# Mutations in an antibody Fv against a Magnetospirillum nucleotidyltransferase

The starting design is an antibody Fv that sits across helices, strands and loops of a nucleotidyltransferase from Magnetospirillum. All structures and binding changes here are computed predictions rather than measurements.

Target sequence: MGNLDRLRAHRDEILSLASRFGARNLRVFGSVARDEDNPSSDIDLLVEWSDQASLTDWVGFQQEAERVLGTRVDVVSEASLHWYVRDKILAEARPLP

Starting design: VH: QVQLVQSGGGVVQPGRSLKLSCLASGYNSDTKWINWVKQRPGRGLEWIGRILPAAGVAHYNQDFKDRFTISRDKSKNTLYLQMNSLRPEDTAVYYCARSNQIPITDWGQGTLVTVSS VL: DIQMTQSPSTLSASVGDRVTITCKASENIDGWLSWYQQKPGKAPKLLIYGASFPYTGVPSRFSGSGSGTDFTLTISSLQPDDFATYYCGQLKADPPTFGQGTKVEVK

Folding the sequences together gives this model.
Amino acid sequence: MGNLDRLRAHRDEILSLASRFGARNLRVFGSVARDEDNPSSDIDLLVEWSDQASLTDWVGFQQEAERVLGTRVDVVSEASLHWYVRDKILAEARPLP
Amino acid sequence: QVQLVQSGGGVVQPGRSLKLSCLASGYNSDTKWINWVKQRPGRGLEWIGRILPAAGVAHYNQDFKDRFTISRDKSKNTLYLQMNSLRPEDTAVYYCARSNQIPITDWGQGTLVTVSS
Amino acid sequence: DIQMTQSPSTLSASVGDRVTITCKASENIDGWLSWYQQKPGKAPKLLIYGASFPYTGVPSRFSGSGSGTDFTLTISSLQPDDFATYYCGQLKADPPTFGQGTKVEVK
Repeated sequence: MGNLDRLRAHRDEILSLASRFGARNLRVFGSVARDEDNPSSDIDLLVEWSDQASLTDWVGFQQEAERVLGTRVDVVSEASLHWYVRDKILAEARPLP
Repeated sequence: QVQLVQSGGGVVQPGRSLKLSCLASGYNSDTKWINWVKQRPGRGLEWIGRILPAAGVAHYNQDFKDRFTISRDKSKNTLYLQMNSLRPEDTAVYYCARSNQIPITDWGQGTLVTVSS
Repeated sequence: DIQMTQSPSTLSASVGDRVTITCKASENIDGWLSWYQQKPGKAPKLLIYGASFPYTGVPSRFSGSGSGTDFTLTISSLQPDDFATYYCGQLKADPPTFGQGTKVEVK
């Protein structure tokens, strides 16, 4: 089962988790968004954190998403994107399928 | 699985140069950094710097910036540490290590550099 | 630079013991602290990040706590595989810095 299918199967649960941890505007980017993923690929999620969110919320969401999706998840803050890659990532990012 | 395979170490005389290699495999990400870390015998870990492989941009610990350069060959998925004007205190094991935004997660096996006459 | 100070430098323990290692930062690092395990001739391995979050595959006997400047790694029941040197490290501010290490050795 590919990572796109994992995301599709758990979309509502992942969105609910994101909301509970203070993440919004959840998108997928990287290999999954480019249809280049394989079973060993990480799932790259792009989020916007609320002003009240902490490091604990970030790590907590990442670990719960990994539990739900059954694979490595890398949660990336849009605000933390390096300027060199920002435009590329924002252009390829897609809502959860 | 992420794997970092290191090479390029050895014994060199003071004042000489050495280039260490770090082959990074098992993932493709524009947001992950490769760090270089020094560990002298009986001493702790010292961060040298990091590079964002997608951008080729490196950031350095000021203590190393004058003599050490971090670079990459994107086509070979390889990161380099160029060490110039080597001194006896540069004798150490050097690690390349991947970090996401929070921790350093995966470490290469280390490369021993010995600087002596 | 943020200085990281570990205590103790060396600790003698027996299998089954509860082991506690502390790490103190010279300034507030919130929760941007990681713990690493290193055996002779091997690379460090990540155990705990975010002060208290175990990394994938880390046995449940390893736990971390603390925030701000004072942090603790606890091994609830020491196993033979746990004799090693442990390092804390911070990623709050550049340059990232590490404690000097704590060697846990056979009593």

Binder residues carry the prefix H: (heavy chain) or L: (light chain), and target residues have none. Numbering is sequential along each chain, not by an antibody scheme.

In CDR-H1, H:K32 pairs with the acidic D42, D44 and D74, H:D30 pairs with K88, and H:T31 rests on F29 and V76. H:W33 and H:L52 meet H82, with H:A55 against Y84. CDR-H3 and the light chain cover a helical patch formed by L55, T56, W58, V59 and Q63. Each mutant is built on and compared with the baseline, the best design up to that point.

## H:V57->D and H:I102->L

H:V57->D with H:I102->L strengthens the predicted association with the target. In CDR-H2, valine only grazes H82, whereas aspartate packs against it and hydrogen-bonds to it. In CDR-H3, leucine keeps the nonpolar contact with W58 and V59 but leaves L55. Nearby, H:N100 gains a hydrogen bond to D74, and H:Q101 one to the S77 backbone. The added polar contacts may explain the gain, though neither mutation is isolated. Both enter the baseline.

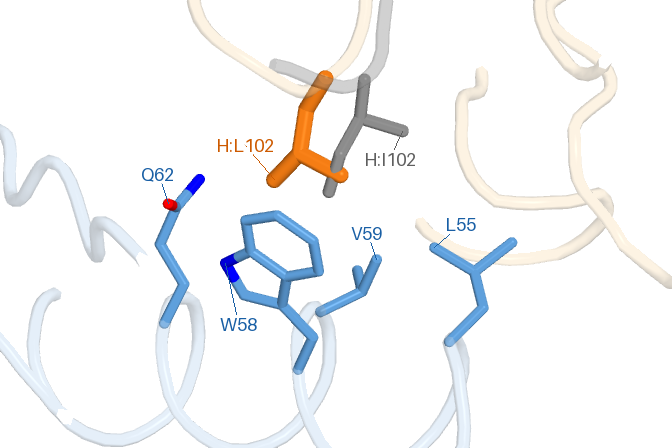
H:I102->L beside target L55, W58, V59 and Q62, with the old side chain gray, the new one orange and target residues blue. The close-ups each come from a single predicted structure, whose polar contacts are dashed; the text counts only contacts that most of the models share.

## H:N100->K and H:Q101->M

With H:N100->K and H:Q101->M, the complex is predicted to form less readily. Lysine gives up the hydrogen bond to D74 and brings a positive charge close to R72. Methionine stays on W58 but loses V76 and the hydrogen bonds to the S77 and S80 backbone. Charge repulsion is a plausible cause, and the baseline stands.

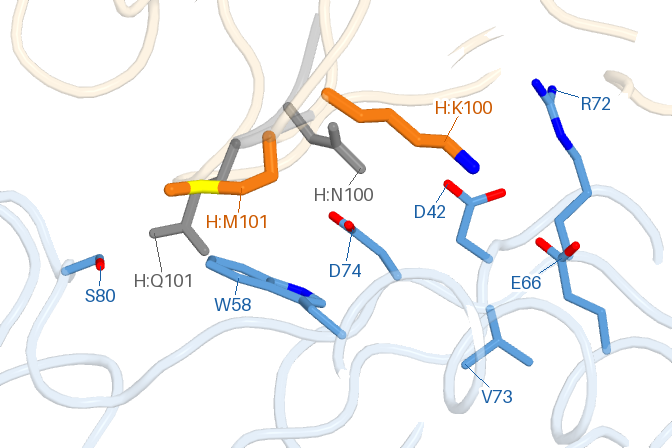
H:Q101->M and H:N100->K among target D42, W58, E66, R72, V73, D74 and S80.

## H:P103->R and L:Y55->F

The predicted outcome of H:P103->R with L:Y55->F is a large gain in binding. The CDR-H3 proline has no stable contact, while arginine forms a salt bridge with E66 and hydrogen-bonds to the V73 backbone, despite lying near R72. In CDR-L2, removing the tyrosine hydroxyl ends a hydrogen bond to R72. The arginine's new partners seem the likelier source of the gain, and both mutations are kept.

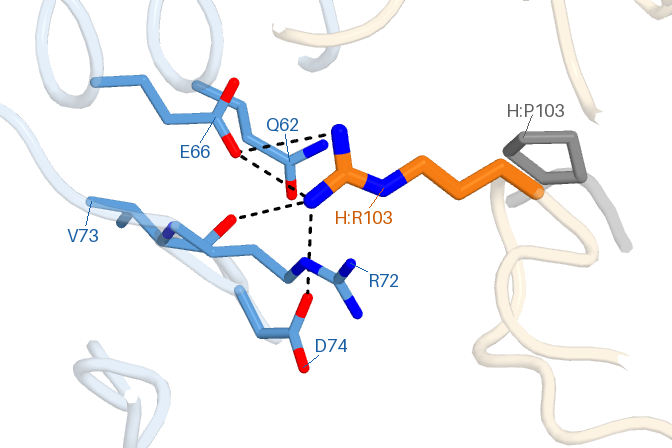
H:P103->R with target Q62, E66, R72, V73 and D74.

## H:A55->S and H:Q101->K

In the model, H:A55->S with H:Q101->K appears neutral. Serine sits on Y84 as alanine does. Lysine loses the glutamine's hydrogen bond to S80 but still lies against W58, suggesting that this bond is dispensable. The pair is not adopted.

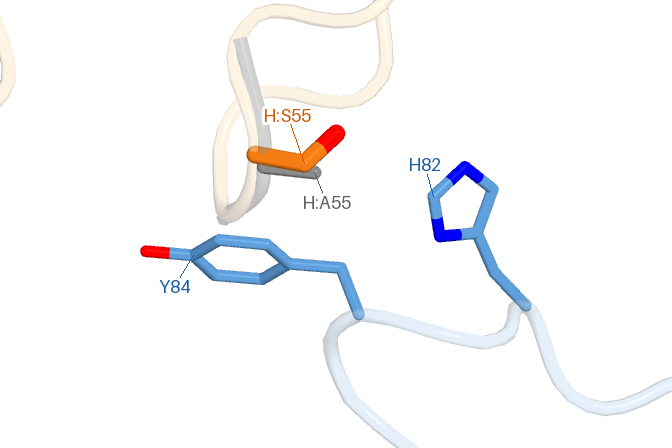
H:A55->S next to target H82 and Y84.

## H:D30->E and H:Q101->M

For H:D30->E with H:Q101->M, we'd expect binding on par with the baseline, which is retained. Glutamate preserves the K88 salt bridge and V85 contact, and is no longer close to the like-charged E92. Methionine packs against W58 and S80 without a hydrogen bond. Its tolerance here points toward H:N100->K as the cause of the earlier loss, although the baseline has since changed.

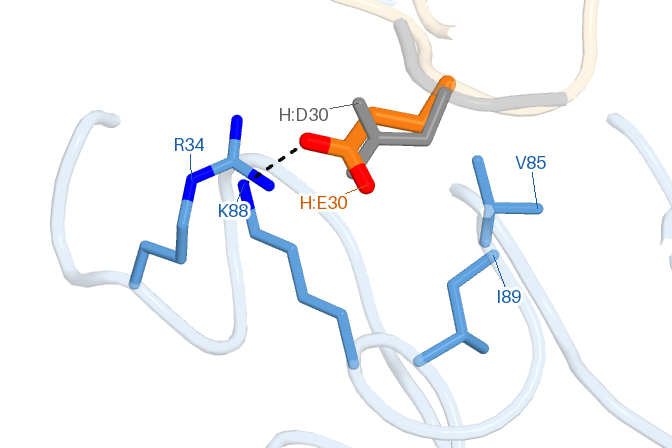
H:D30->E with target R34, V85, K88 and I89.

## H:K32->R and H:A55->N

The mutant with H:K32->R and H:A55->N is predicted to perform far worse than the baseline and is dropped. Arginine keeps the salt bridges to D42, D44 and D74, and asparagine still meets Y84, though H:D57 stops packing on H82. These contacts do not account for so large a loss. Either larger side chain may fit poorly.

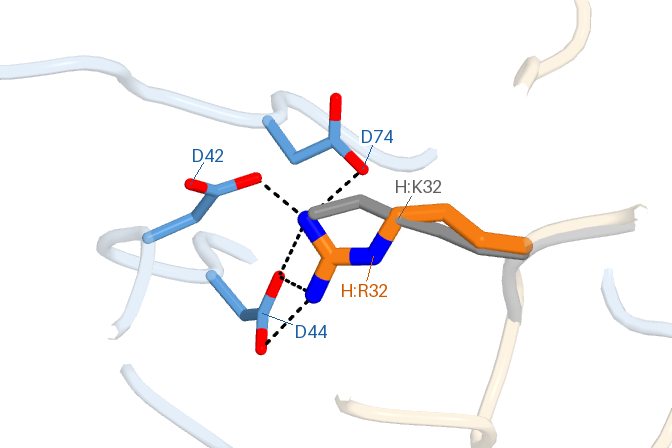
H:K32->R facing target D42, D44 and D74.

## H:N100->S and H:Q101->K

Relative to the baseline, H:N100->S with H:Q101->K strengthens the modelled association. Serine only brushes D74, where asparagine makes a hydrogen bond, and lysine keeps W58 while losing the bond to S80. The contacts offer no explanation for the gain. Since H:Q101->K was part of a neutral pair, the smaller residue at H:100 may be what helps. Both mutations carry forward.

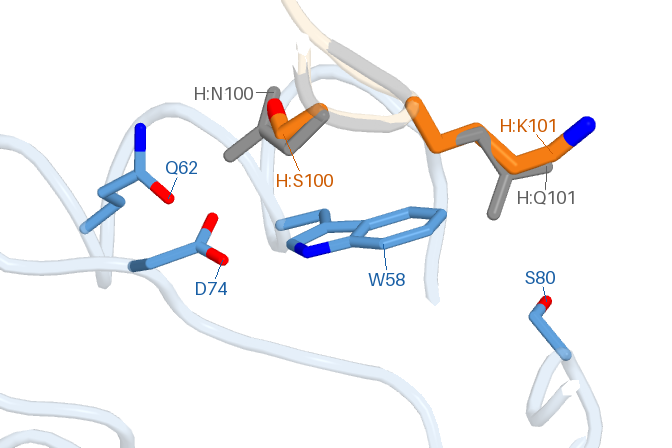
H:Q101->K and H:N100->S with target W58, Q62, D74 and S80.

## H:D106->E and L:G50->Q

Upon H:D106->E and L:G50->Q, the complex is expected to form much less readily. Glutamate maintains the CDR-H3 salt bridge with R72. Glutamine adds a side chain against L55 and V59, where the CDR-L2 glycine hardly reaches V59. Meanwhile L:Y49 loses its hydrogen bond to Q62 and L:F53 leaves G60, so the added bulk may displace its neighbours. Neither mutation is kept.

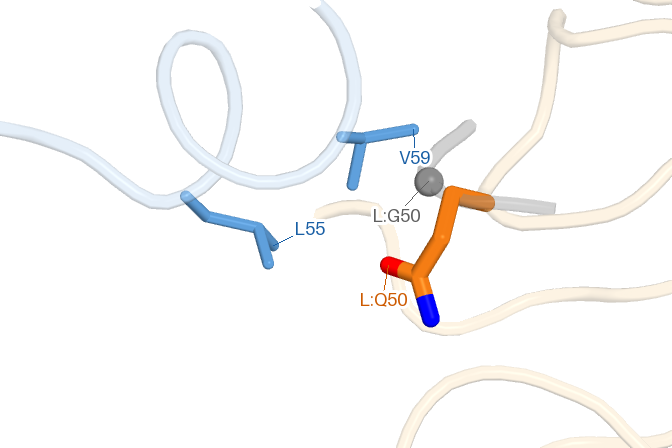
L:G50->Q against target L55 and V59.

## H:L102->Y and H:D106->E

The computed outcome of H:L102->Y with H:D106->E is a large loss of binding, and the baseline stays. Tyrosine touches W58 but gives up the leucine's contact with V59. Glutamate again pairs with R72, but H:R103 loses its hydrogen bond to V73 and L:Y49 its bond to Q62. The ring may be too bulky here, although H:D106->E is common to this loss and the previous one.

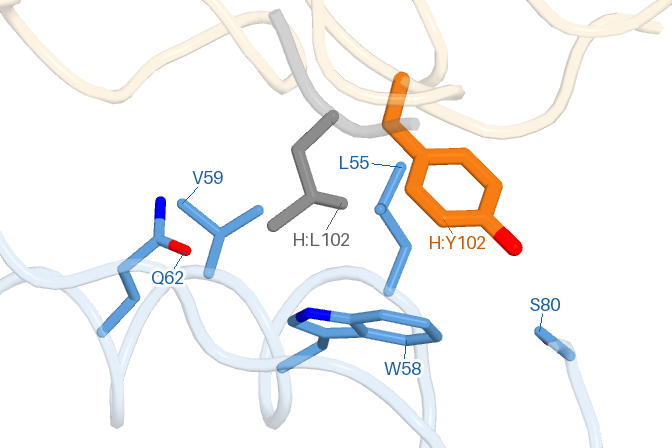
H:L102->Y among target L55, W58, V59, Q62 and S80.

## H:R98->S and L:T56->S

H:R98->S with L:T56->S appears to be neutral for predicted binding and is not retained. Serine at H:98 removes both a salt bridge with D42 and a like-charge approach to R72, effects that may cancel. In CDR-L2, serine loses only the threonine's marginal contact with E66.

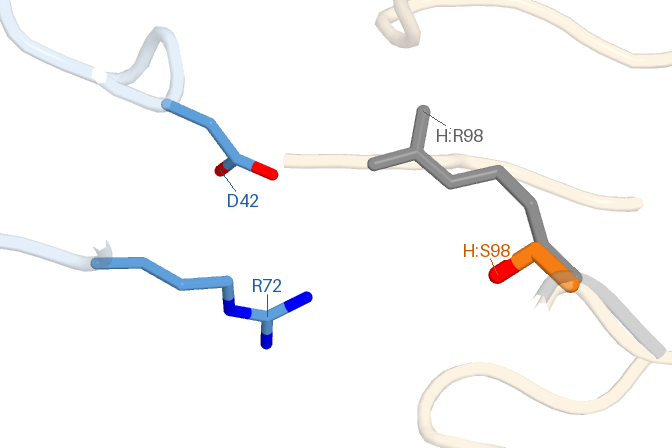
H:R98->S with target D42 and R72.

## L:W32->Y and L:D94->L

For L:W32->Y with L:D94->L, we'd expect binding to match the baseline, which is unchanged. The smaller ring in CDR-L1 holds L55 but no longer reaches W58, so tryptophan's full extent seems unnecessary. Neither residue at L:94, in CDR-L3, makes lasting contact with the target.

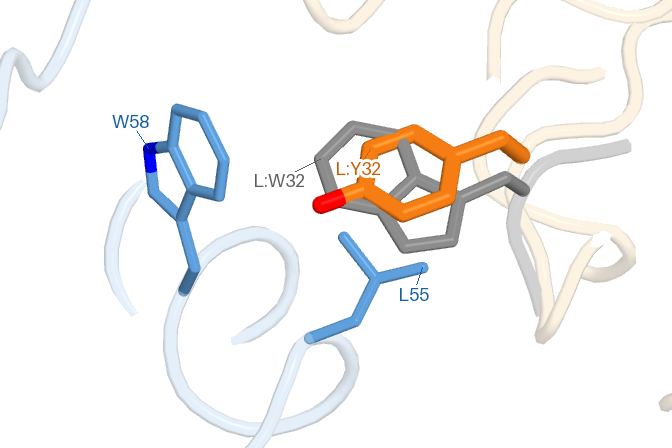
L:W32->Y beside target L55 and W58.

## H:A54->L and H:L102->Y

The mutant with H:A54->L and H:L102->Y performs far worse than the baseline in the prediction and is discarded. The CDR-H2 alanine just skims Y84 and V85, while leucine reaches K88. Tyrosine now hydrogen-bonds to Q62, D74 and the V75 backbone, yet again loses V59, and L:Y49 stops packing on Q63. Extra polar contacts may be poor compensation for a snug nonpolar fit.

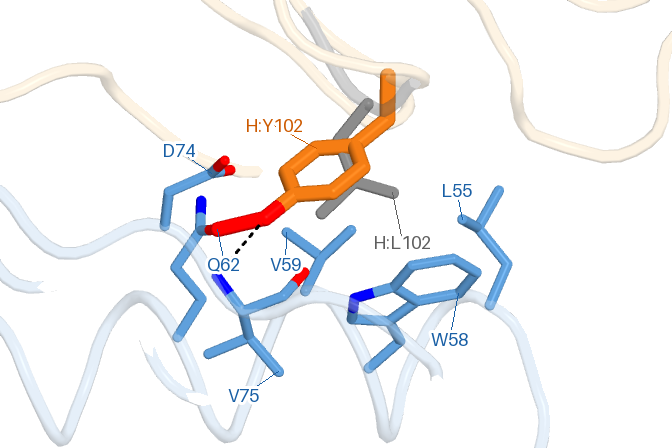
H:L102->Y with target L55, W58, V59, Q62, D74 and V75.

## H:S29->H and H:D106->F

H:S29->H with H:D106->F weakens the predicted association, so the baseline holds. Histidine in CDR-H1 loses the serine's faint contact with D44. Phenylalanine lies against R72 but cannot form a salt bridge. Losing that charge partner probably matters, since H:R98 and H:R103 put positive charge near R72 in the baseline.

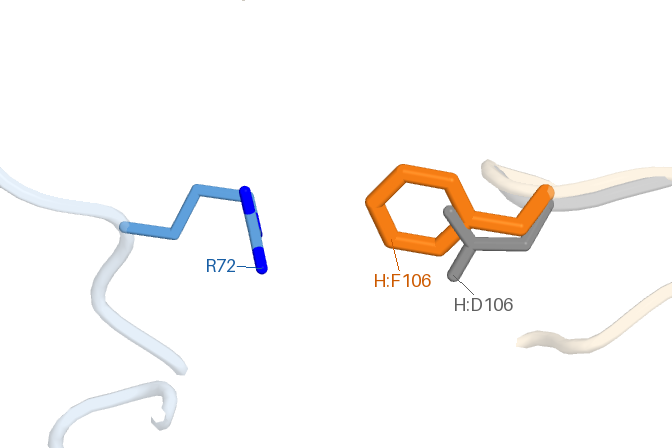
H:D106->F against target R72.

## H:D57->E and H:D106->G

With H:D57->E and H:D106->G, the modelled complex forms less readily. Glutamate reproduces the aspartate's packing and hydrogen bond with H82. Glycine abandons the R72 salt bridge, the more likely cause of the loss, even though H:Q1 picks up a hydrogen bond to R72. The pair is not kept.

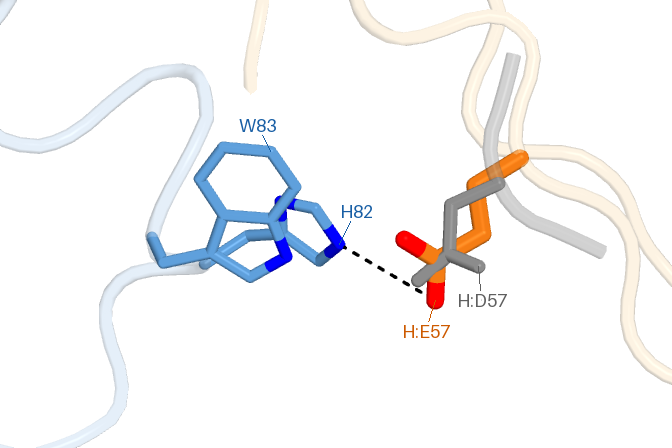
H:D57->E next to target H82 and W83.

## H:Y27->P and L:F55->I

The expected outcome of H:Y27->P with L:F55->I is no real change in binding, and the baseline remains. Proline in CDR-H1 touches S41, where tyrosine has no persistent contact. Isoleucine loses the phenylalanine's slight contact with R72, which gains a hydrogen bond from H:T105. Both positions seem peripheral.

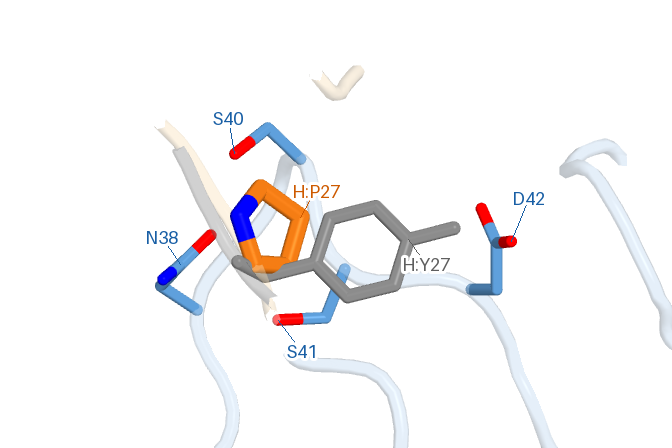
H:Y27->P near target N38, S40, S41 and D42.

## H:A54->L and L:F53->L

In the model, H:A54->L with L:F53->L appears to compromise binding severely, and both are dropped. Leucine at H:54 now presses on Y84 and V85, while H:W33 loses H82. In CDR-L2, phenylalanine spans T56, V59, G60 and Q63, but leucine reaches only V59 and Q63, and L:Y49 loses its bond to Q62. Crowding at H:54, reduced coverage at L:53, or both could be responsible.

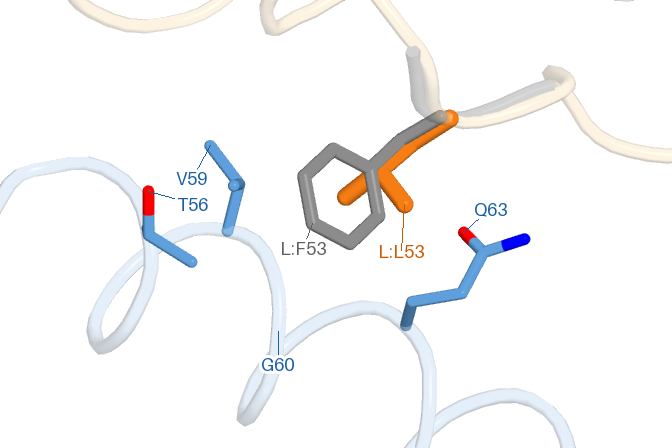
L:F53->L over target T56, V59, G60 and Q63.

## H:A55->S and H:A58->T

For H:A55->S with H:A58->T, we'd expect binding level with the baseline, which stays in place. Serine again preserves the Y84 contact, so a small side chain seems sufficient there. Further along CDR-H2, neither residue at H:58 engages the target consistently.

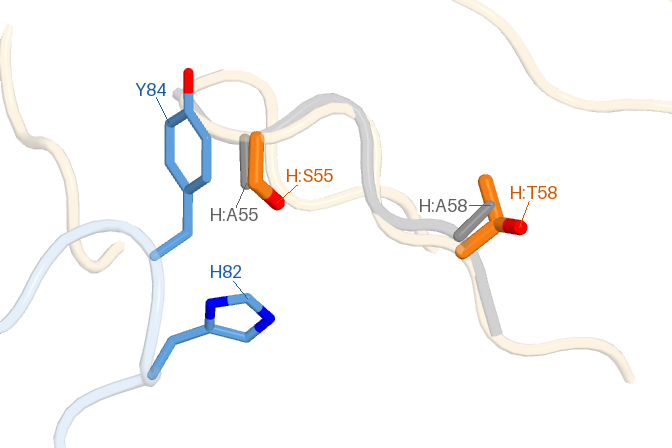
H:A55->S and H:A58->T with target H82 and Y84.

## H:G26->A and H:T105->G

The mutant with H:G26->A and H:T105->G is predicted to perform on par with the baseline and is not adopted. It gives up only glancing contacts, with S40 in CDR-H1 and with R72 in CDR-H3, which apparently contribute little.

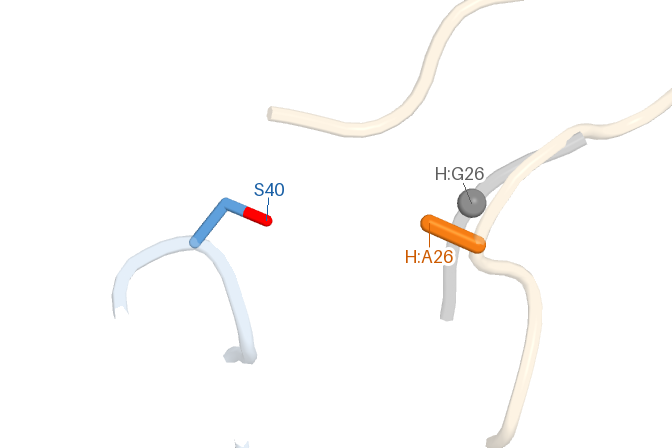
H:G26->A near target S40.

## The best design and what the target favors

The best design carries H:V57->D, H:N100->S, H:Q101->K, H:I102->L, H:P103->R and L:Y55->F. It is predicted to bind far better than the start, with a confidently modelled interface.

Final design: VH: QVQLVQSGGGVVQPGRSLKLSCLASGYNSDTKWINWVKQRPGRGLEWIGRILPAAGDAHYNQDFKDRFTISRDKSKNTLYLQMNSLRPEDTAVYYCARSSKLRITDWGQGTLVTVSS VL: DIQMTQSPSTLSASVGDRVTITCKASENIDGWLSWYQQKPGKAPKLLIYGASFPFTGVPSRFSGSGSGTDFTLTISSLQPDDFATYYCGQLKADPPTFGQGTKVEVK

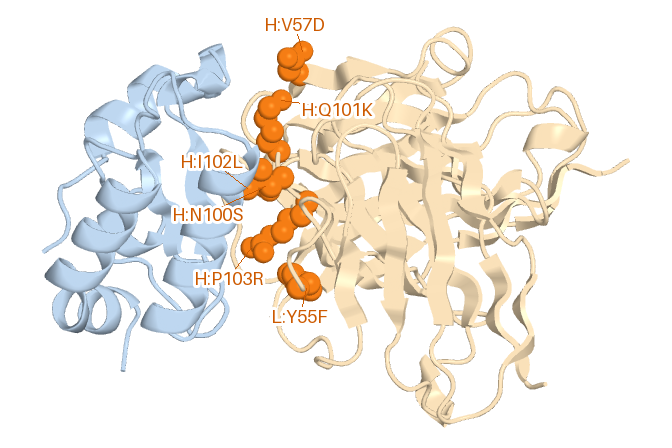
The whole final complex, with the target pale blue, the binder pale orange and side chains that differ from the start as orange spheres.

Because mutations come in pairs, preferences at single positions are inferences. On the helical patch, the predictions favor leucine at H:102 against W58 and V59, surrounded by aromatics: L:W32 (or tyrosine) on L55, L:Y49 at Q62 and Q63, and L:F53 lying along the helix. H:101 accepts glutamine, methionine or lysine against W58.

Around the charged residues, they favor arginine at H:103 for E66 and the V73 backbone, aspartate at H:106 for R72, lysine at H:32 for D42 and D74, and an acid at H:30 for K88. H82 is served by H:W33, H:L52 and a hydrogen-bonding aspartate at H:57. Small residues suit H:100 and H:55.

The predictions disfavor added bulk at close-fitting sites: H:L102->Y, H:A54->L, L:G50->Q and H:A55->N appear only in much weaker mutants. They also argue against lysine at H:100 and against replacing H:D106, since every mutant that does so loses predicted binding. Even the charge-preserving H:D106->E and H:K32->R occur in large predicted losses, so keeping a salt bridge does not ensure a good fit.